# Mutating a helical minibinder against a single-stranded DNA-binding protein

The target is a single-stranded DNA-binding protein from Comamonadaceae.

Target sequence: MNLNKVQLIGRLGRKPEIRTFPNGGKVANVSIATTEKWKDRESGQIREHTEWHDLAFNGRLADLVGENLDKGSLVYVEGSLRTRKWKDRETGLDRSKTEVAVDSVQFGPATNPNTRNQERSQADDHGYGYVGDPNLDERAPF

Starting binder sequence: SYEIEKIFAELKAYYRANASNETLDEAEEEVMDIYAEYGVSDEGMEDLFALLMYLDFYMEGNGDEPFDSLEEVVDFLFDEALEILKKYLNQ

Every structure and binding outcome described here comes from a computational prediction, and none has been measured.

## Trial 1: p.Asp42Glu/p.Met45Ile/p.Leu51Ala/p.Phe76Glu

On binder helix 3, Asp42 forms a salt bridge with target Arg95, Met45 lies against target Trp86, and Leu51 meets target Phe21. Phe76, on binder helix 4, touches target Phe21 and Asn23.

With all four replaced, predicted binding is much weaker, and the starting design remains the current lead. The binder cannot be placed reliably. Shortening Leu51 while charging position 76 plausibly strips target Phe21 of its hydrophobic cover, though no single mutation can be blamed.

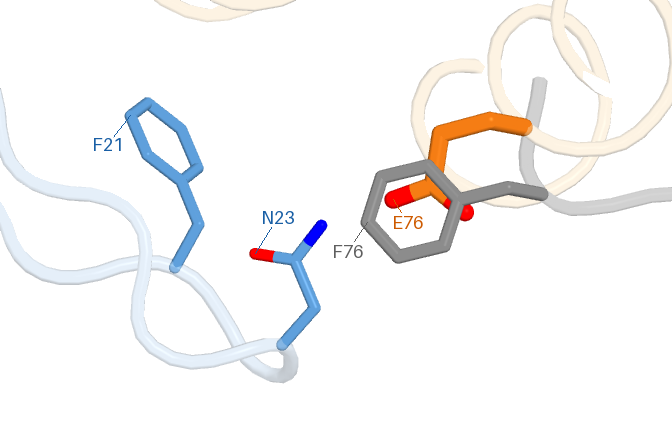
The p.Phe76Glu site with target Phe21 and Asn23; close-ups show the old side chain in gray, the new one in orange and target residues in blue. In every panel, a dashed line is a polar contact in that particular model; the discussion ignores those that don't recur across predictions.

## Trial 2: p.Leu51Phe

Binder Leu51, the helix 3 neighbor of target Phe21, becomes aromatic. The mutation is predicted to destabilize the complex and is dropped.

The new ring still meets target Phe21, but the surroundings shift: target Arg19 leaves binder Ala50 and engages binder Glu80 and the Asp47 backbone. Phenylalanine may be too bulky to sit here without disturbing its neighbors.

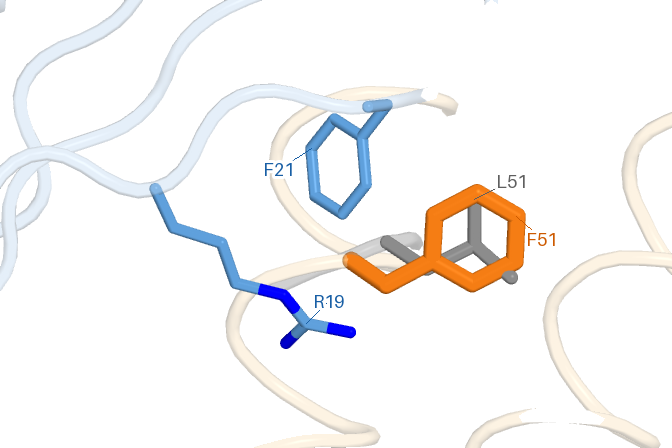
The p.Leu51Phe mutation beside target Arg19 and Phe21.

## Trial 3: p.Met32Tyr

Met32, on binder helix 2, rests against target Arg84. With tyrosine in its place, predicted binding is far weaker, so methionine stays.

No dependable model of the complex emerges. My guess is that a rigid phenol cannot fit where a flexible, aliphatic side chain does.

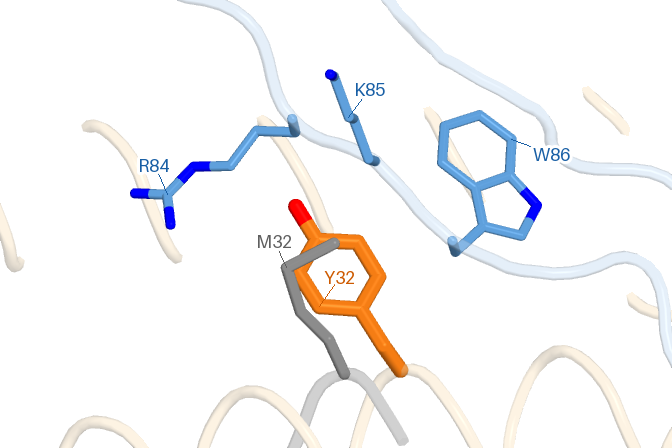
The p.Met32Tyr site with target Arg84, Lys85 and Trp86.

## Trial 4: p.Leu52Ser

Binder Leu52 also touches target Arg84, from helix 3. Shrinking it to serine leaves predicted binding about the same, and the current lead stands.

Ser52 hydrogen-bonds to that arginine. Because arginine offers both an aliphatic stem and a polar tip, one kind of contact can apparently substitute for the other.

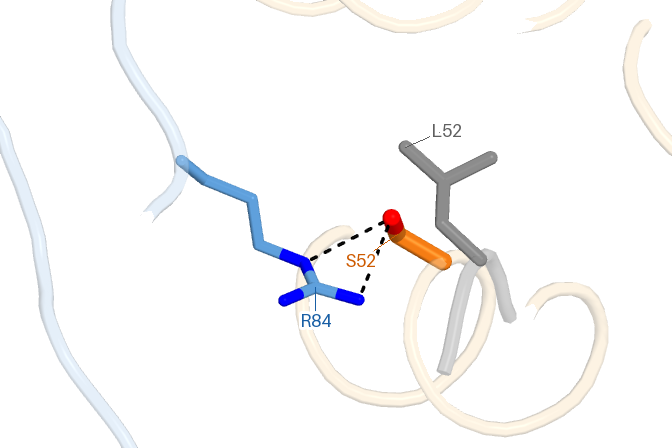
The p.Leu52Ser mutation next to target Arg84.

## Trial 5: p.Ala36Val/p.Leu52Tyr/p.Met53Asn/p.Pro66Gly

Binder Ala36, on helix 2, grazes target Lys87 and Arg89, and loop residue Pro66 grazes target Asn23. On helix 3, Leu52 meets target Arg84, while Met53 spans target Ala56, Arg82, Glu99 and Ala101. Together the mutations make little difference to predicted binding and are not kept.

Val36 reaches target Trp86 and Arg89, Tyr52 stays against target Arg84, and Asn53 hydrogen-bonds to target Arg84 and Glu99. These contacts may offset the loss of methionine's broad packing.

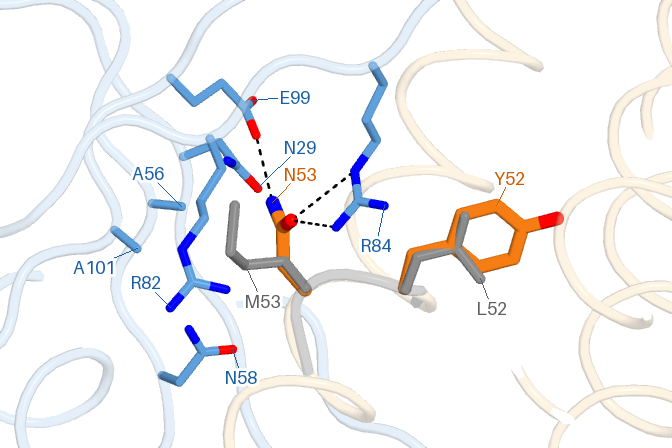
The p.Met53Asn/p.Leu52Tyr pair amid target residues including Ala56, Arg82, Arg84 and Glu99.

## Trial 6: p.Tyr54Leu

Tyr54, on binder helix 3, lies over target Phe21, Gly25 and Val27 and hydrogen-bonds to target Asn23. Predicted binding is stronger with leucine, and this variant becomes the current lead.

Leu54 keeps the nonpolar contacts and gives up the hydrogen bond. Binder Ala50 now reaches target Val27, and binder Pro66 settles against target Asn23. The smaller hydrophobe probably lets the helix seat more snugly on the target's strands, which seems to matter more than the hydroxyl.

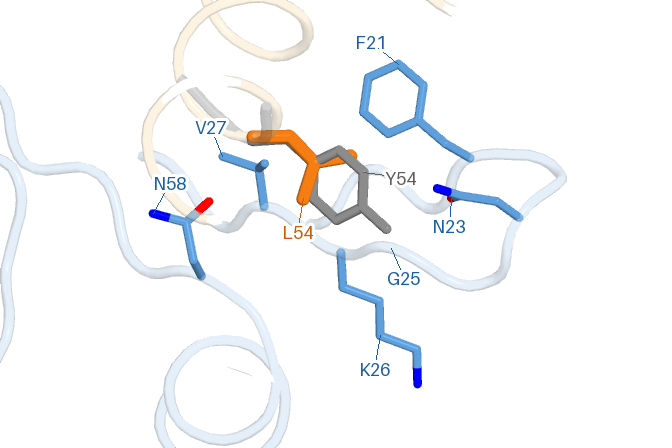
The p.Tyr54Leu mutation with nearby target residues including Phe21, Asn23, Gly25 and Val27.

## Trial 7: p.Glu28Ile

Glu28, on binder helix 2, makes a salt bridge with target Arg84. Isoleucine is predicted neither to stabilize nor to destabilize the complex appreciably, so glutamate is retained.

Ile28 only brushes the arginine. The bridge looks dispensable, perhaps because binder Asp56 offers the same arginine another carboxylate.

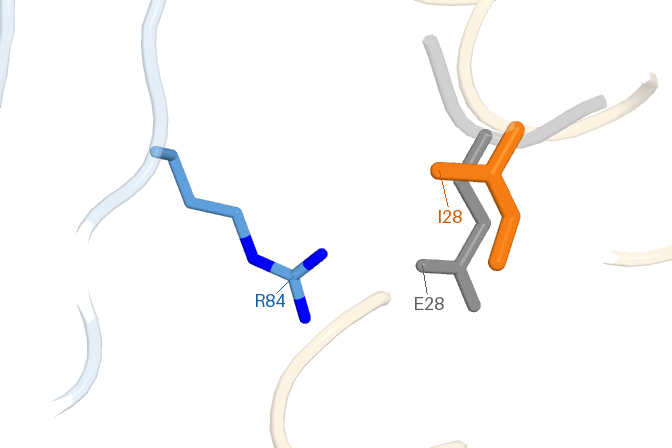
The p.Glu28Ile mutation near target Arg84.

## Trial 8: p.Met45Leu

Binder Met45, on helix 3, leans on target Trp86. Swapping in leucine leaves predicted binding essentially unchanged, and the mutation is not adopted.

Leu45 still contacts the indole, suggesting that either aliphatic side chain serves. The salt bridge from binder Glu46 to target Lys97 disappears at no evident cost.

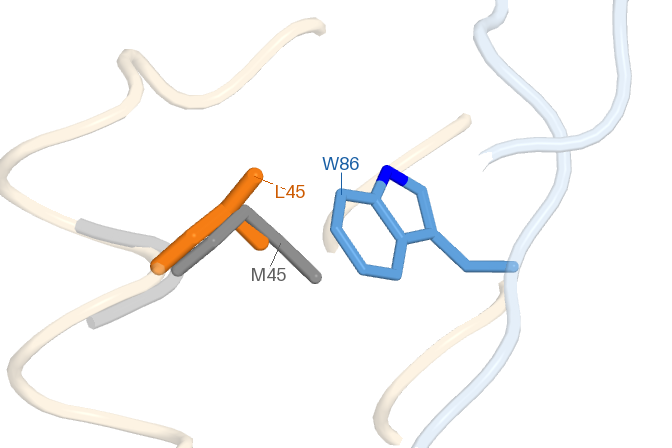
The p.Met45Leu mutation beside target Trp86.

## Trial 9: p.Asp47Glu/p.Phe49Ile/p.Leu52Lys/p.Glu80Arg

On binder helix 3, Asp47 pairs with target Arg19, Phe49 nestles among target Arg84, Trp86 and Lys97, and Leu52 adjoins that same Arg84. Glu80, on helix 4, touches target Pro22. This set is predicted to destabilize the complex severely and is discarded.

The model finds no convincing placement. Two new positive charges face an arginine-rich surface while an aromatic ring is removed, so repulsion and lost packing are both reasonable suspects.

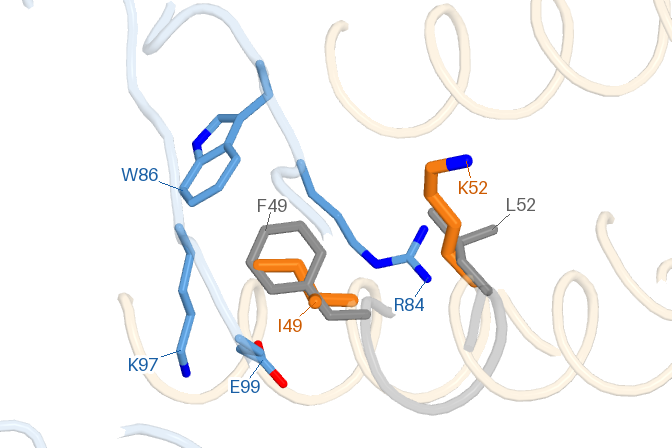
The p.Phe49Ile/p.Leu52Lys sites with target Arg84, Trp86, Lys97 and Glu99.

## Trial 10: p.Lys6Glu/p.Glu37Asp/p.Leu52Met/p.Met53Pro

Binder Lys6, on helix 1, has no lasting target partner, and Glu37, on helix 2, touches target Arg89. Binder Leu52 meets target Arg84, and Met53 covers target Ala56, Arg82, Glu99 and Ala101. Predicted binding is much weaker after these mutations, leaving the current lead in place.

Asp37 gains a salt bridge to target Arg89 and Met52 keeps its arginine contact, but Pro53 reaches only target Ala56. Proline is the likeliest culprit, since it also interrupts helical hydrogen bonding, although it is not tested alone.

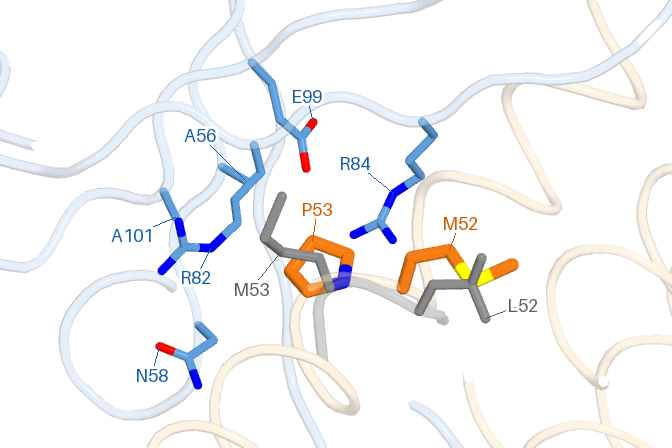
The p.Met53Pro/p.Leu52Met pair with target residues including Ala56, Arg82, Arg84 and Ala101.

## Trial 11: p.Ala50Tyr

Ala50, in the middle of binder helix 3, faces target Arg19 and Val27. Tyrosine here gives weaker predicted binding and is rejected.

Tyr50 adds contacts with target Phe21 and Asn29, yet binder Met53, one turn along, loses target Arg82, Glu99 and Ala101. The large ring seems to prop the helix off the sheet, gaining contacts at its neighbor's expense.

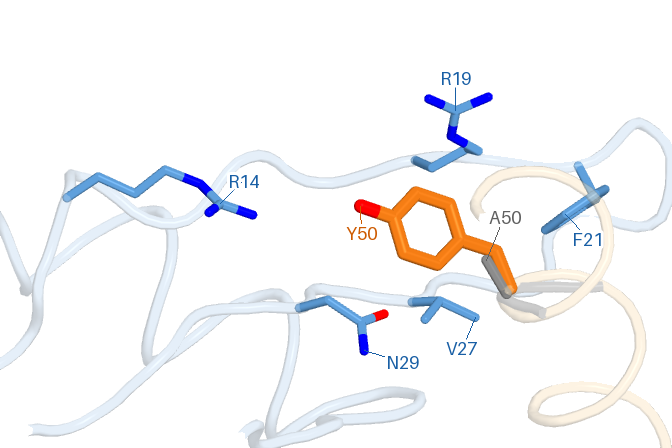
The p.Ala50Tyr mutation among target Arg14, Arg19, Phe21, Val27 and Asn29.

## Trial 12: p.Asp47Glu/p.Met53Asn/p.Leu54Asn/p.Pro66Leu

Binder Asp47 bridges to target Arg19, and Pro66 touches target Asn23. Binder Met53 covers the patch around target Ala56 and Ala101, while Leu54 covers target Phe21, Gly25 and Val27. The combination is predicted to destabilize the complex and goes no further.

Glu47 preserves the bridge, and Leu66 makes only glancing contact. Asn53 hydrogen-bonds to target Arg84 and Glu99, while Asn54, still against target Phe21, bonds to target Asn58 and the Lys26 backbone. Those bonds may not repay the cost of pulling two amides out of water.

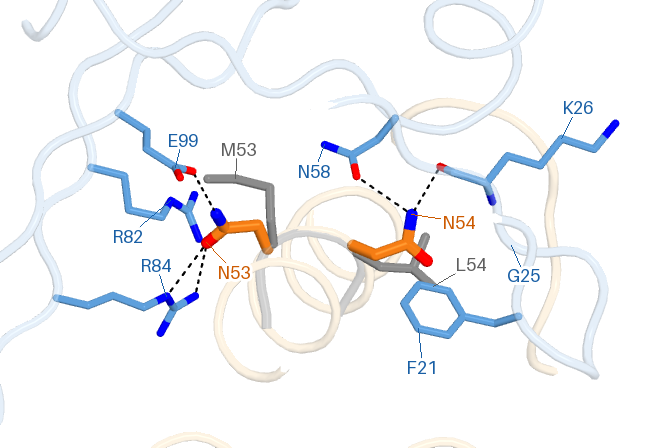
The p.Leu54Asn/p.Met53Asn pair with target residues including Phe21, Lys26, Asn58, Arg84 and Glu99.

## Trial 13: p.Phe57Trp

Binder Phe57, late in helix 3, sits against target Asn58. Enlarging it to tryptophan is predicted to stabilize the complex, and the mutation joins Leu54 in the current lead.

Trp57 extends across target Asn58 and Gly59, while binder Pro66 loses its contact with target Asn23. This end of the helix appears to have room for a broader ring that buries more surface.

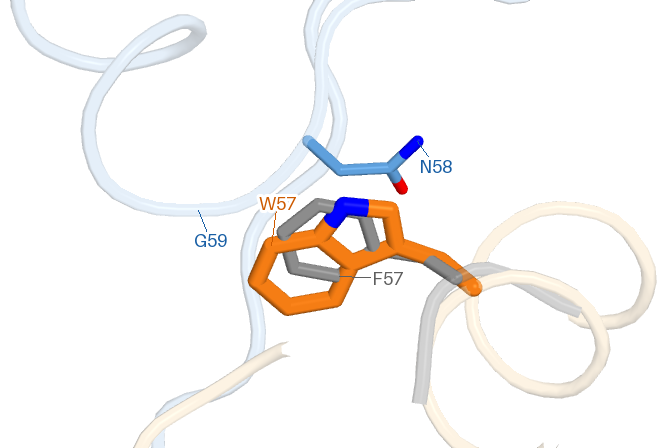
The binder's p.Phe57Trp mutation beside target Asn58 and Gly59.

## Trial 14: p.Met32Ile/p.Glu46Asp/p.Tyr58Gly/p.Glu80Gln

Binder Met32 touches target Arg84, and Glu80 touches target Phe21 and Pro22. On helix 3, Glu46 pairs with target Lys97 and Tyr58 hydrogen-bonds to target Asn23. Predicted binding is stronger, so all four mutations enter the current lead.

Ile32 contacts target Trp86 as well as Arg84, Asp46 keeps the salt bridge, Gln80 retains target Pro22, and Gly58 has no consistent partner. Binder Trp57 trades target Gly59 for Ala101. Better packing around target Trp86 or a reseated binder Trp57 could explain the gain, but the credit belongs to the set.

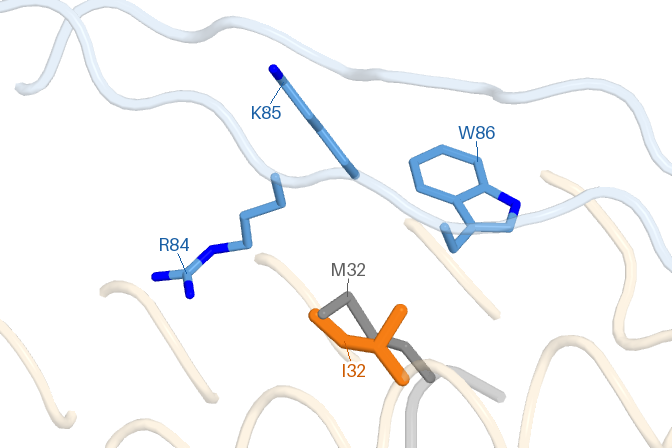
The p.Met32Ile mutation with target Arg84, Lys85 and Trp86.

## Trial 15: p.Gly63Glu

Gly63, in the binder loop after helix 3, just skims target Asn58. Predicted binding hardly moves with glutamate, and glycine stays.

Glu63 finds no steady partner, so its charge probably contributes little. Elsewhere, target Arg82 exchanges a bridge with binder Glu60 for one with binder Glu28.

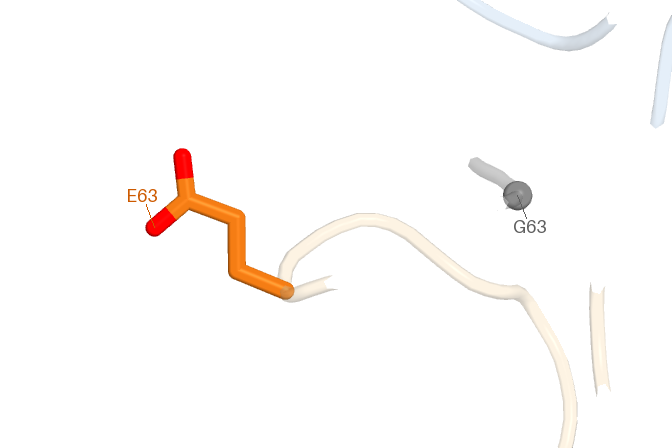
The p.Gly63Glu site, with the old binder overlaid on the new pose and no target residue near enough to draw.

## Trial 16: p.Asp56Glu

Asp56, on binder helix 3, forms a salt bridge with target Arg84. Lengthening it by one methylene yields comparable predicted binding, and the current lead is unchanged.

Glu56 bridges both target Arg82 and Arg84, but binder Glu60 loses its own bridge to Arg82. This looks like a redistribution of charge pairs without net benefit.

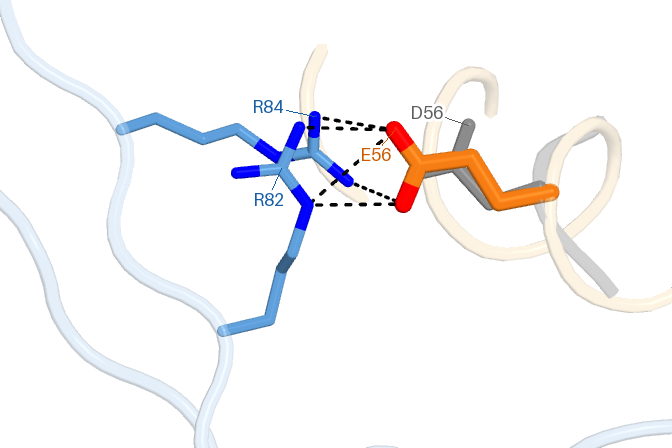
The p.Asp56Glu mutation with target Arg82 and Arg84.

## Trial 17: p.Phe76Leu

From binder helix 4, Phe76 contacts target Phe21, Pro22 and Asn23. The complex is predicted to be about as stable with leucine, which is not carried forward.

Leu76 keeps only target Asn23. The ring's extra reach seems optional, possibly because binder Leu51 and Leu54 already cover target Phe21.

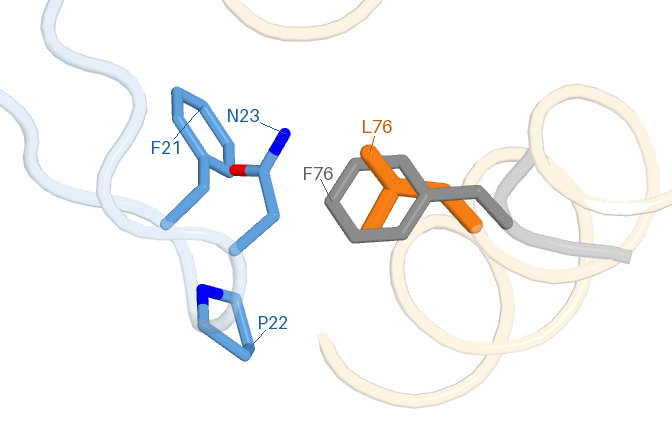
The p.Phe76Leu mutation alongside target Phe21, Pro22 and Asn23.

## Trial 18: p.Leu52Gln/p.Met53Trp/p.Trp57Gln/p.Glu60Lys

All four positions lie on binder helix 3. Leu52 meets target Arg84, Met53 spans target Ala56, Arg82, Glu99 and Ala101, and Glu60 pairs with target Arg82. Trp57 covers target Val27, Ala56, Phe57, Asn58 and Ala101. Predicted binding is weaker, and the set is abandoned.

Gln52 adds a hydrogen bond to target Arg84, and Trp53 lies on target Val27, Ala56 and Ala101. However, Gln57 holds only target Asn58, Lys60 disengages, and binder Asp64 loses target Gly59 and Arg60. An indole at 53 may not replace one at 57, though the charge reversal could also contribute.

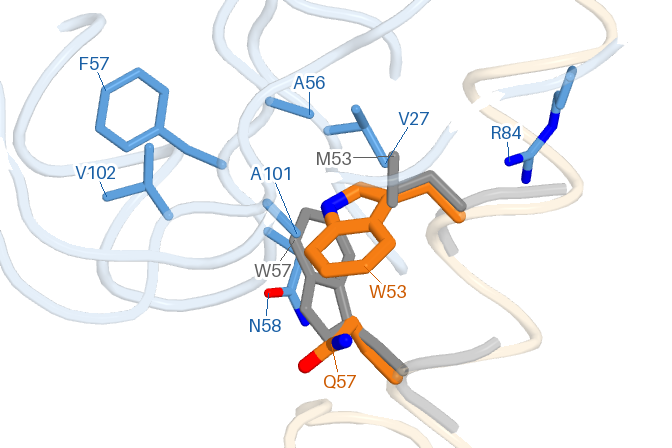
The p.Met53Trp/p.Trp57Gln pair with target residues including Val27, Ala56, Asn58 and Ala101.

## Trial 19: p.Glu60Asp

Binder Glu60, the helix 3 salt-bridge partner of target Arg82, is shortened to aspartate. There is no appreciable change in predicted binding, and glutamate remains.

Asp60 makes no persistent target contact, which suggests that this bridge adds little.

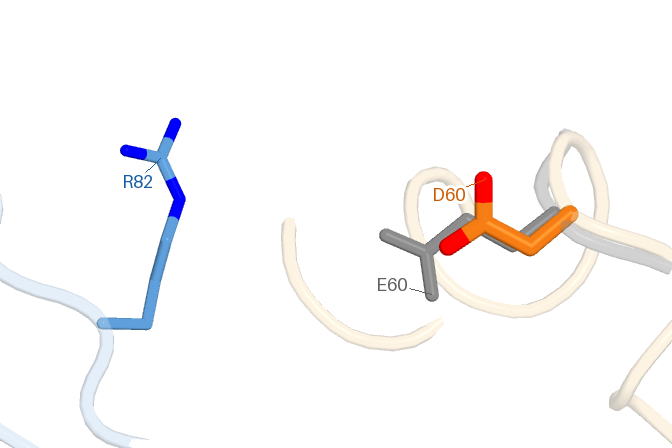
The p.Glu60Asp mutation near target Arg82.

## The resulting design

The best design is the one from trial 14, carrying p.Met32Ile/p.Glu46Asp/p.Tyr54Leu/p.Phe57Trp/p.Tyr58Gly/p.Glu80Gln. Its predicted binding is much stronger than that of the starting design, and its interface is modelled with confidence.

Final binder sequence: SYEIEKIFAELKAYYRANASNETLDEAEEEVIDIYAEYGVSDEGMDDLFALLMLLDWGMEGNGDEPFDSLEEVVDFLFDQALEILKKYLNQ

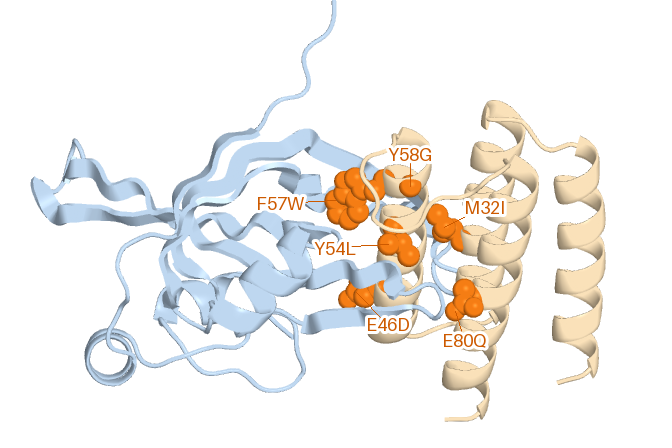
The whole final complex, with the target in pale blue, the binder in pale orange and side chains that differ from the start as orange spheres.

## What this target wants from a binder

The predictions favor a helix that lays a closely fitted hydrophobic face across the target's strands. On binder helix 3, that means a small Ala50 against target Arg19 and Val27, leucines at 51 and 54 around target Phe21, and Met53 and Trp57 over target Ala56 and Ala101. Leu54 and Trp57 have the clearest support, since each strengthens predicted binding as a single mutation. A second cluster surrounds target Trp86, with aromatic Phe49 and aliphatic side chains at binder positions 32 and 45.

Around this core, the favored design sets acids at binder positions 42, 46, 47 and 56 against target Arg95, Lys97, Arg19 and Arg84, respectively. The bridges from positions 28 and 60 each appear expendable. Position 52 accepts serine, and 76 accepts leucine.

The predictions disfavor aromatic bulk at binder positions 32, 50 and 51, even where it adds contacts. With less certainty, because these mutations come in groups, they also argue against proline within helix 3, polar residues at both 53 and 54, stripping the hydrophobic cover from target Phe21, and new positive charges facing this basic surface.